# Mutating a minibinder against a bacterial iron-only hydrogenase system regulator

The target was a bacterial iron-only hydrogenase system regulator.

Target sequence: MNRRIGVIGIVIEEPRLVSEKVNAIISQHGDIVLGRMGIPRPEYQVGVVSLIIEGTTDEIGSLTGRLGNIPGVTVKSALTTKTLQKEQDHD

Starting binder: DNITIEVEIVNDLAEVLRRIIAFAEENGYSPEIIDLIVENFRILVEAAGGSTEATVIAERDSRGNPRRLRVELKDERTGSIVYLELLSRNRQ

Folding the sequences together gives this model.
Amino acid sequence: MNRRIGVIGIVIEEPRLVSEKVNAIISQHGDIVLGRMGIPRPEYQVGVVSLIIEGTTDEIGSLTGRLGNIPGVTVKSALTTKTLQKEQDHD
Amino acid sequence: DNITIEVEIVNDLAEVLRRIIAFAEENGYSPEIIDLIVENFRILVEAAGGSTEATVIAERDSRGNPRRLRVELKDERTGSIVYLELLSRNRQ
């Protein structure tokens, strides 16, 4: 199992228009999201979301790719470059 | 069914951070994840513009195990709520 840990930063322009789509996509990937920070900046008509994630490259790529396809949504990630082996509990 | 939700106003951000770290440790989060959580909390505090009052929302299952921890601060400049939310990974 090839898992990575990191942060996904999301800037959402005009969040009244797109935040339902953004939230739906995040919810569909809820199994890799360990934490979420939200900072609305209504004076700039943007919202900032940070996700703390742990998942496979495919799961993370699905999340970032789908978010980045939404007009007005900018996504950047900072992920570990090494493969993490999750300890399996055999007990 | 028997999920409990406790809401507390905490006027000590160091105590709020200790609760965040305790939640993460109780849920077996790696040190790398805990570091990211701490960095997100620091950003949250800066975004709140100097507020020291946090609303802490703790959700526990019927056995008392933590399921979710949410921390909200009010951005005094805009009136907006800024938040950090952590989720348990159910390990049973």

All structures and binding outcomes here were predicted by computation, and none was measured in an assay.

## 1. N40H and E85D

N40H replaced an asparagine in the binder's second helix that lay against target Met37 and Ile52 and hydrogen-bonded to Ser50. E85D shortened a fourth-strand residue whose backbone paired with target Arg36. The predicted verdict was greatly improved binding, and this mutant became the incumbent. His40 kept the asparagine's contacts and added target Val7, while Asp85 kept the backbone bond. The ring plausibly filled the hydrophobic site better while still satisfying the serine, although neither mutation was tried alone.

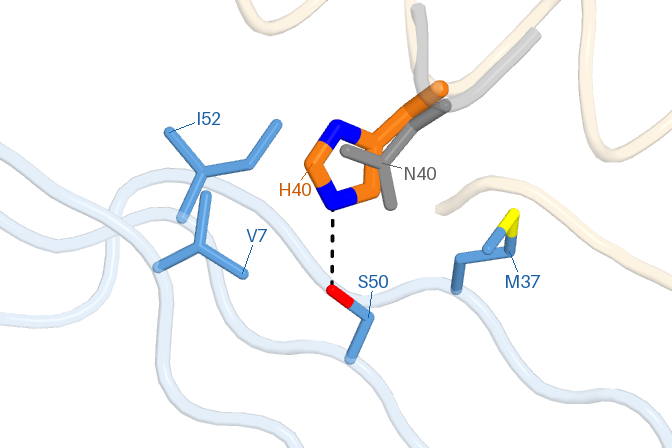
N40H beside target Val7, Met37, Ser50 and Ile52, with the old side chain gray, the new one orange and target residues blue. In every panel, a dashed line is a polar contact in that particular model; the description keeps to bonds found in a majority of the models.

## 2. I43V, Y83W, L86T and R91K

I43V trimmed a helix residue touching target Met37. Y83W replaced a strand tyrosine that covered target Arg36 to Gly38 and hydrogen-bonded to Arg36, while L86T and R91K changed marginal contacts. Together they rendered the binder neither more nor less potent in the prediction, so the incumbent stayed. Trp83 kept the packing but lost the Arg36 hydrogen bond, and binder Asp85 gained a salt bridge to that arginine, perhaps compensating.

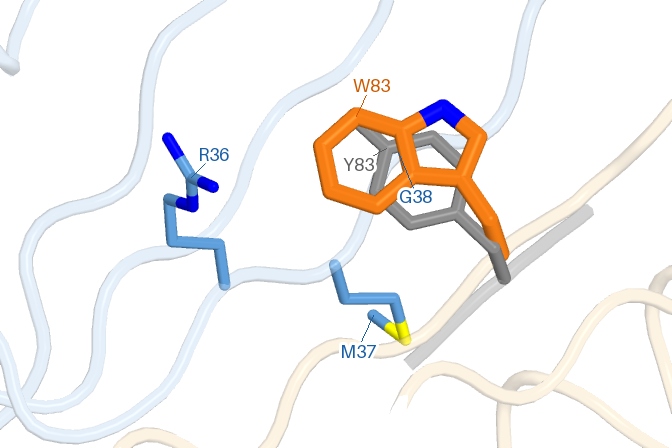
Y83W with target Arg36, Met37 and Gly38.

## 3. L36P, Y83L, R89M and R91M

L36P replaced the helix leucine resting on target Gly6, Val7 and Ile52. Y83L removed the strand tyrosine, R89M a salt bridge to target Glu54, and R91M a faint contact with target Asp31. The variant showed sharply reduced predicted binding, and no reliable complex emerged. Proline was my first suspect, since it lacks the amide hydrogen a helix needs, but the other mutations could have contributed.

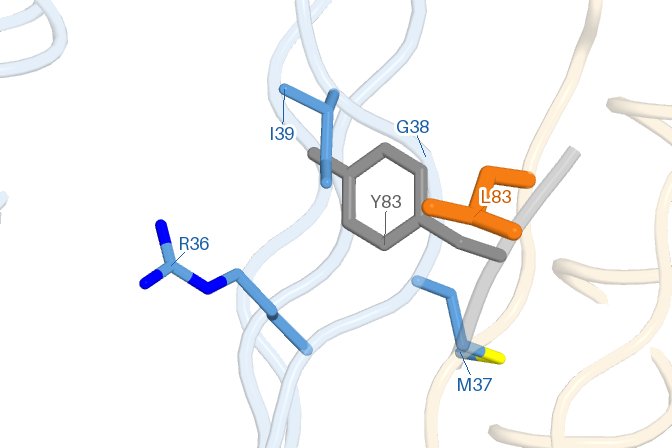
Y83L with target Arg36, Met37, Gly38 and Ile39.

## 4. E72A and T78E

E72A changed a third-strand residue with no lasting target contact, and T78E a loop threonine that grazed target Glu43. Against the incumbent, the pair was predicted to bind more weakly. Ala72 remained out of contact, but Glu78 pressed against target Glu43, making repulsion between the carboxylates the likeliest explanation.

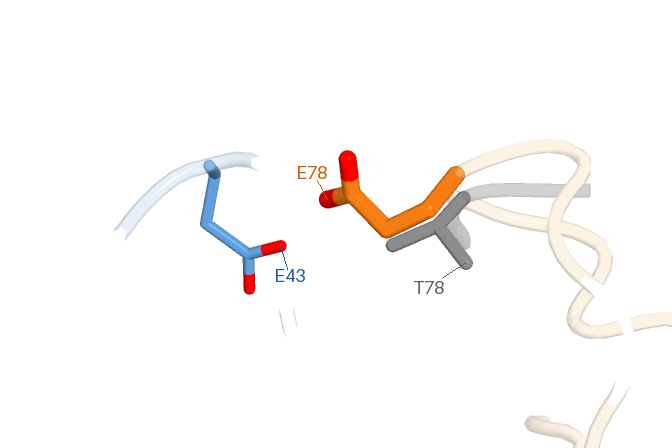
T78E beside target Glu43.

## 5. H40A, V82L, L87F and R89K

H40A removed the histidine spanning target Val7, Met37, Ser50 and Ile52, and V82L enlarged a contact with target Ile39. L87F changed a residue backbone-paired with target Leu34, and R89K the partner of target Glu54. With these in place, modelled binding was much weaker than the incumbent's. Leu82 added target Pro40, Phe87 reached target Val33 and Gly35, and Lys89 kept the salt bridge. Ala40, however, lost the hydrogen bond and most of the packing, which probably outweighed those gains.

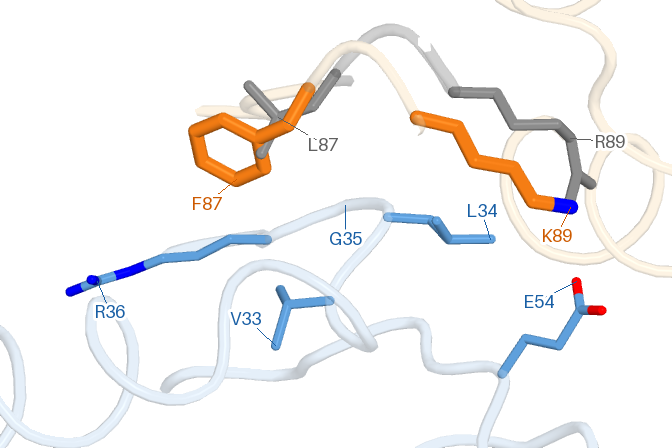
L87F and R89K with target Val33, Leu34, Gly35, Arg36 and Glu54.

## 6. L36E and R91K

L36E put a charge where leucine met target Gly6, Val7 and Ile52, and R91K altered the tail near target Asp31. So changed, the binder was expected to bind less readily. Lys91 settled against Asp31, but Glu36 only skimmed Val7 and Ile52. R91K had been tolerated in mutant 2, so I suspected the carboxylate, which is costly to strip of water on a hydrophobic surface.

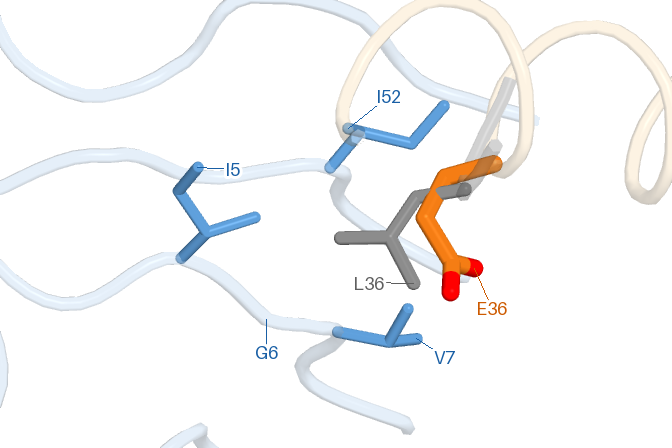
L36E with target Ile5, Gly6, Val7 and Ile52.

## 7. S30E, L44F, T78I and R91K

L44F enlarged a helix residue lying on target Met37. S30E, T78I and R91K changed light contacts with target Ile5, Glu43 and Asp31, respectively. The computed verdict was greatly reduced binding. Phe44 still touched Met37, but the binder shifted: its Ile33 lost target Leu34, and its Leu36 lost target Ile52. The bulky ring may have levered the helix away, though it was not tested alone.

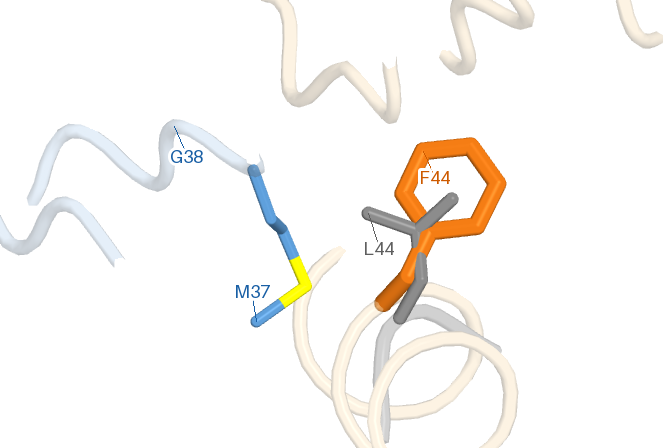
L44F with target Met37 and Gly38.

## 8. Y29F, A47V, L84D and L87M

Y29F and L87M altered two neighbors of target Leu34, A47V the helix alanine against target Ile39, and L84D the strand leucine on target Met37. They rendered the binder far less potent in the model. Phe29, Val47 and Met87 kept their contacts, but Asp84 hardly reached Met37, and binder His40 lost target Val7. Charge in a hydrophobic position was a likely cause, and crowding at position 47 another.

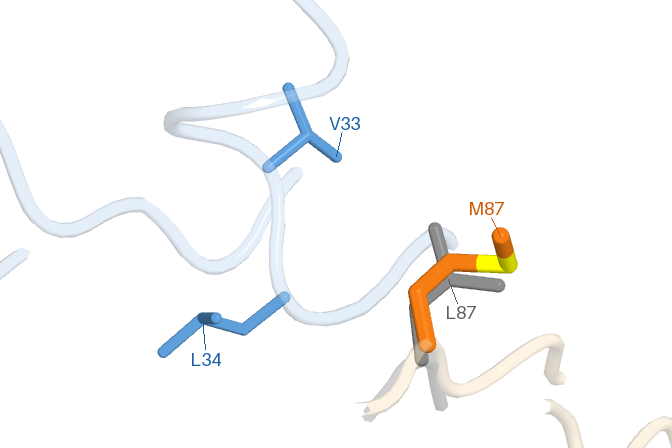
L87M with target Val33 and Leu34.

## 9. E32F, A47I, I81V and Q92N

E32F replaced a helix glutamate that brushed target Ile5, and A47I enlarged the alanine facing target Ile39. I81V and Q92N shortened peripheral residues near target Pro40 and Asp31, respectively. This variant showed much poorer predicted binding. Phe32 gained packing against Ile5 and Ile47 still met Ile39, so the contacts did not explain the loss. Position 47 may have lacked room for a branched side chain.

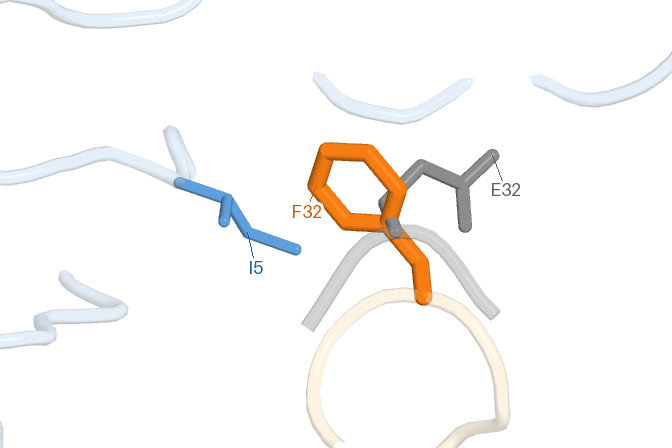
E32F beside target Ile5.

## 10. I33L, A47S, L84F and L86K

I33L reshaped a helix residue touching target Ile5, Leu34 and Ile52. A47S and L84F changed the partners of target Ile39 and Met37, and L86K a slight contact with target Leu34 and Gly35. Relative to the incumbent, predicted binding was far weaker. The binder could not be placed with confidence, and with three hydrophobic contacts altered at once, no single cause stood out.

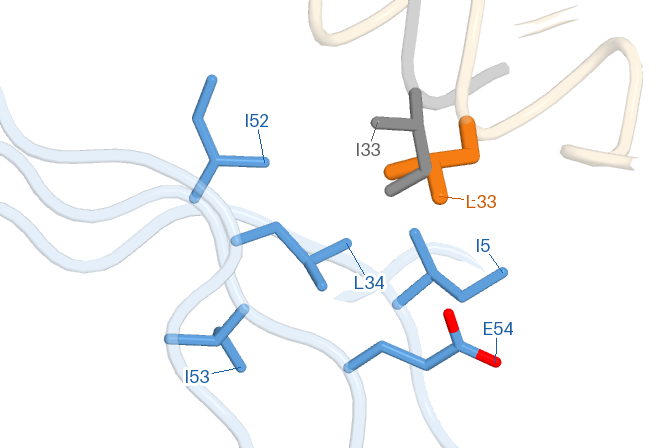
I33L with target Ile5, Leu34, Ile52, Ile53 and Glu54.

## 11. H40I and A47I

H40I replaced the histidine bonded to target Ser50, and A47I again enlarged the alanine against target Ile39. With both in place, computed binding fell far below the incumbent's, and the model gave no trustworthy arrangement. Isoleucine could not supply the side-chain hydrogen bond, but A47I had already accompanied a large loss, so either could have been responsible.

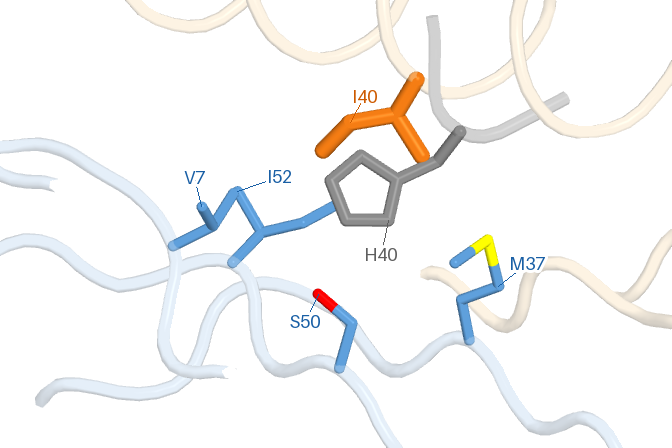
H40I with target Val7, Met37, Ser50 and Ile52.

## 12. I37V and L87T

I37V trimmed a helix contact with target Ile52, and L87T changed the strand residue paired with target Leu34. The binder was predicted to bind about as before, and the incumbent was retained. Both contacts survived, while binder Arg89 traded its salt bridge with target Glu54 for a hydrogen bond to the target's Gly30 backbone. That salt bridge was apparently replaceable.

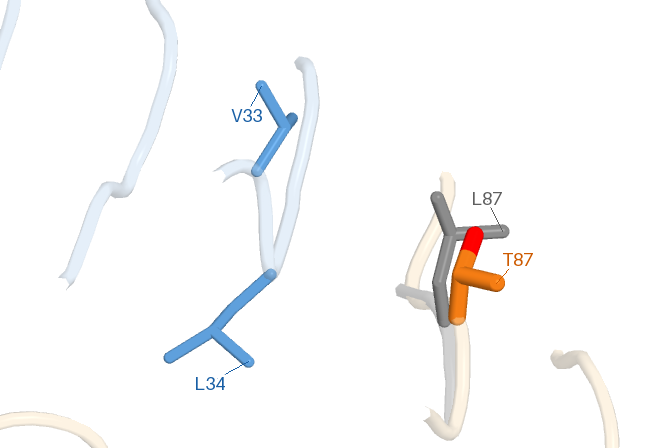
L87T with target Val33 and Leu34.

## 13. Y29M, I33V, S80A and L87Y

Y29M changed a loop residue on target Leu34, and I33V shortened the contact with target Ile5, Leu34 and Ile52. S80A replaced a strand serine skimming target Pro40 and Pro42, and L87Y the leucine paired with Leu34. The predicted verdict was improved binding, making this the new incumbent. Met29 kept Leu34, and binder Val33 gave up Ile52. Ala80 now nestled against both prolines, and Tyr87 covered target Val33 and Gly35. Extra nonpolar packing at both ends of the strand may have helped, though similar contacts from Phe87 had not rescued mutant 5.

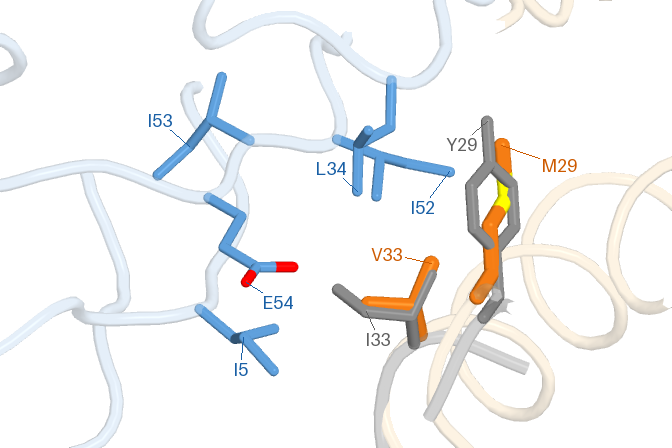
I33V and Y29M with target Ile5, Leu34, Ile52, Ile53 and Glu54.

## 14. R77F and Y83E

R77F removed a loop arginine that lay near target Arg41 and, in the new incumbent, formed a salt bridge with target Glu43. Y83E replaced the ring over target Arg36 and Met37. The pair rendered the binder less potent, by prediction. Phe77 found no stable partner, and Glu83 kept only its contacts with target Gly38, forming no salt bridge with Arg36. Either loss could have mattered.

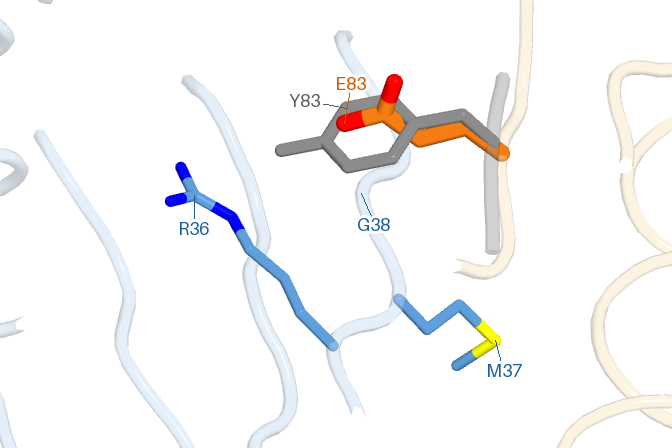
Y83E with target Arg36, Met37 and Gly38.

## 15. V82I, Y83E, L84N and L86K

V82I, Y83E and L84N changed consecutive strand residues covering target Arg36 through Ile39, and L86K altered a marginal neighbor of target Gly35. The variant showed severely reduced modelled binding, with no dependable binding geometry. As in mutant 8, a polar residue had replaced Leu84, suggesting that target Met37 needed a hydrophobic partner there, although the other mutations clouded that reading.

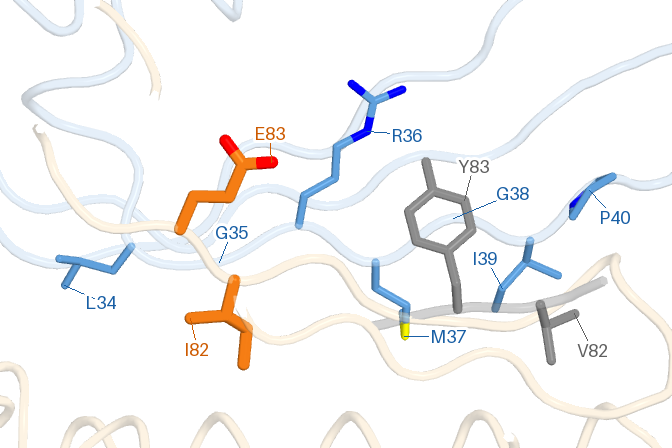
Y83E and V82I, laid onto the earlier design's pose, with target Leu34 through Pro40.

## 16. Y83T and D85E

Y83T removed the ring over target Arg36 and Met37, and D85E restored the original glutamate opposite Arg36. Against the incumbent, predicted binding was about equivalent, and neither mutation was kept. Both backbone pairings held, and Thr83 added a hydrogen bond to the target's Gly38 backbone. The ring therefore seemed dispensable, perhaps because threonine favors strands and offered its own bond. The tolerated reversion also pointed toward His40 as the main contributor in mutant 1.

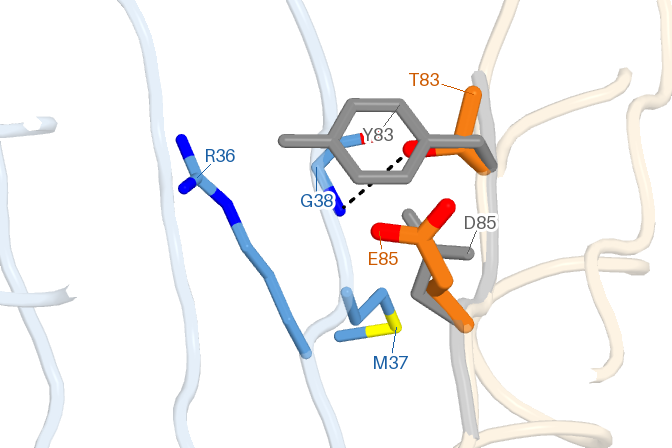
Y83T and D85E with target Arg36, Met37 and Gly38.

## 17. R77L, Y83W, L86Y and R89W

R77L removed the salt bridge to target Glu43, Y83W the hydrogen bond to target Arg36, and L86Y a leucine grazing target Gly35. R89W replaced an arginine that by now hydrogen-bonded to the backbone of target Gly30, Asp31 and Val33. With these in place, expected binding was much weaker than the incumbent's. Tyr86 lay against Gly35, but Leu77 lost steady contact and Trp89 touched only Gly30. Binder Met29, His40 and Tyr87 also shed contacts. Since Trp83 had been tolerated in mutant 2, the lost arginines seemed likelier causes.

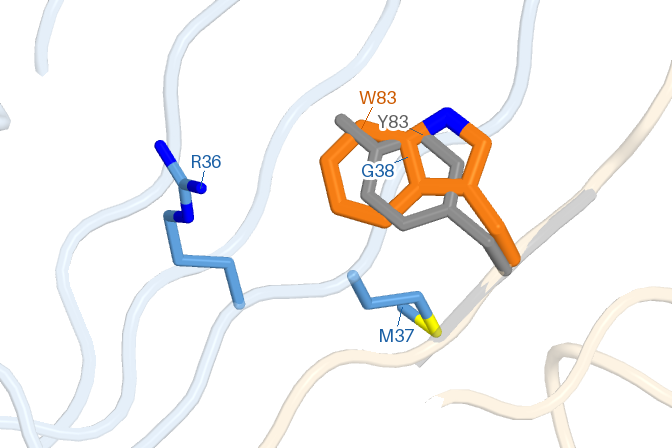
Y83W with target Arg36, Met37 and Gly38.

## The final design and what the target wanted

Mutant 13 was the best overall. It carried Y29M, I33V, N40H, S80A, E85D and L87Y, and was predicted to bind far better than the starting design, with a confidently modelled interface.

Final binder: DNITIEVEIVNDLAEVLRRIIAFAEENGMSPEVIDLIVEHFRILVEAAGGSTEATVIAERDSRGNPRRLRVELKDERTGAIVYLDLYSRNRQ

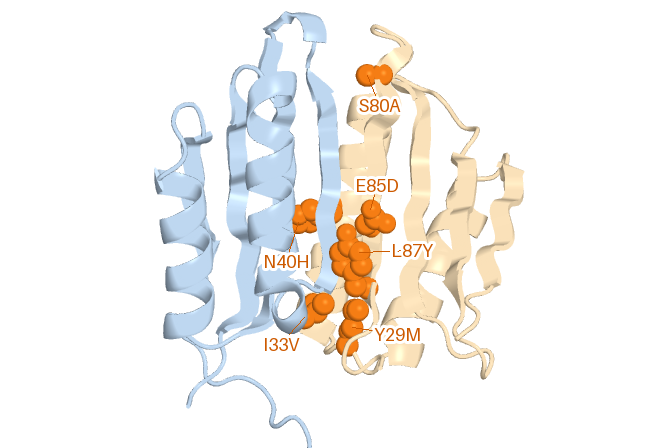
The whole final complex, with the target pale blue, the binder pale orange and side chains that differ from the start as orange spheres.

The predictions favored a binder that paired a strand with the target's and laid a helix over the neighboring hydrophobic face. Binder positions 83, 85 and 87 made backbone bonds to target Gly38, Arg36 and Leu34 and tolerated some side-chain variety. The best design also had Ala80 against the target's prolines, Val82 on target Ile39, Leu84 on target Met37 and Tyr87 over target Val33.

On the binder's helix, the predictions favored aliphatic residues at 33, 36, 37, 43 and 44, and a small alanine at 47. Histidine suited position 40, where it combined packing with a hydrogen bond to target Ser50. Arginines at binder positions 77 and 89 supplied polar contacts at the edges.

The changes to avoid, inferred mostly from combined mutations, were proline or charge at binder position 36, polar residues at 84, extra bulk at 44, 47 or 84, loss of hydrogen bonding at 40, and an acid at 78 facing target Glu43.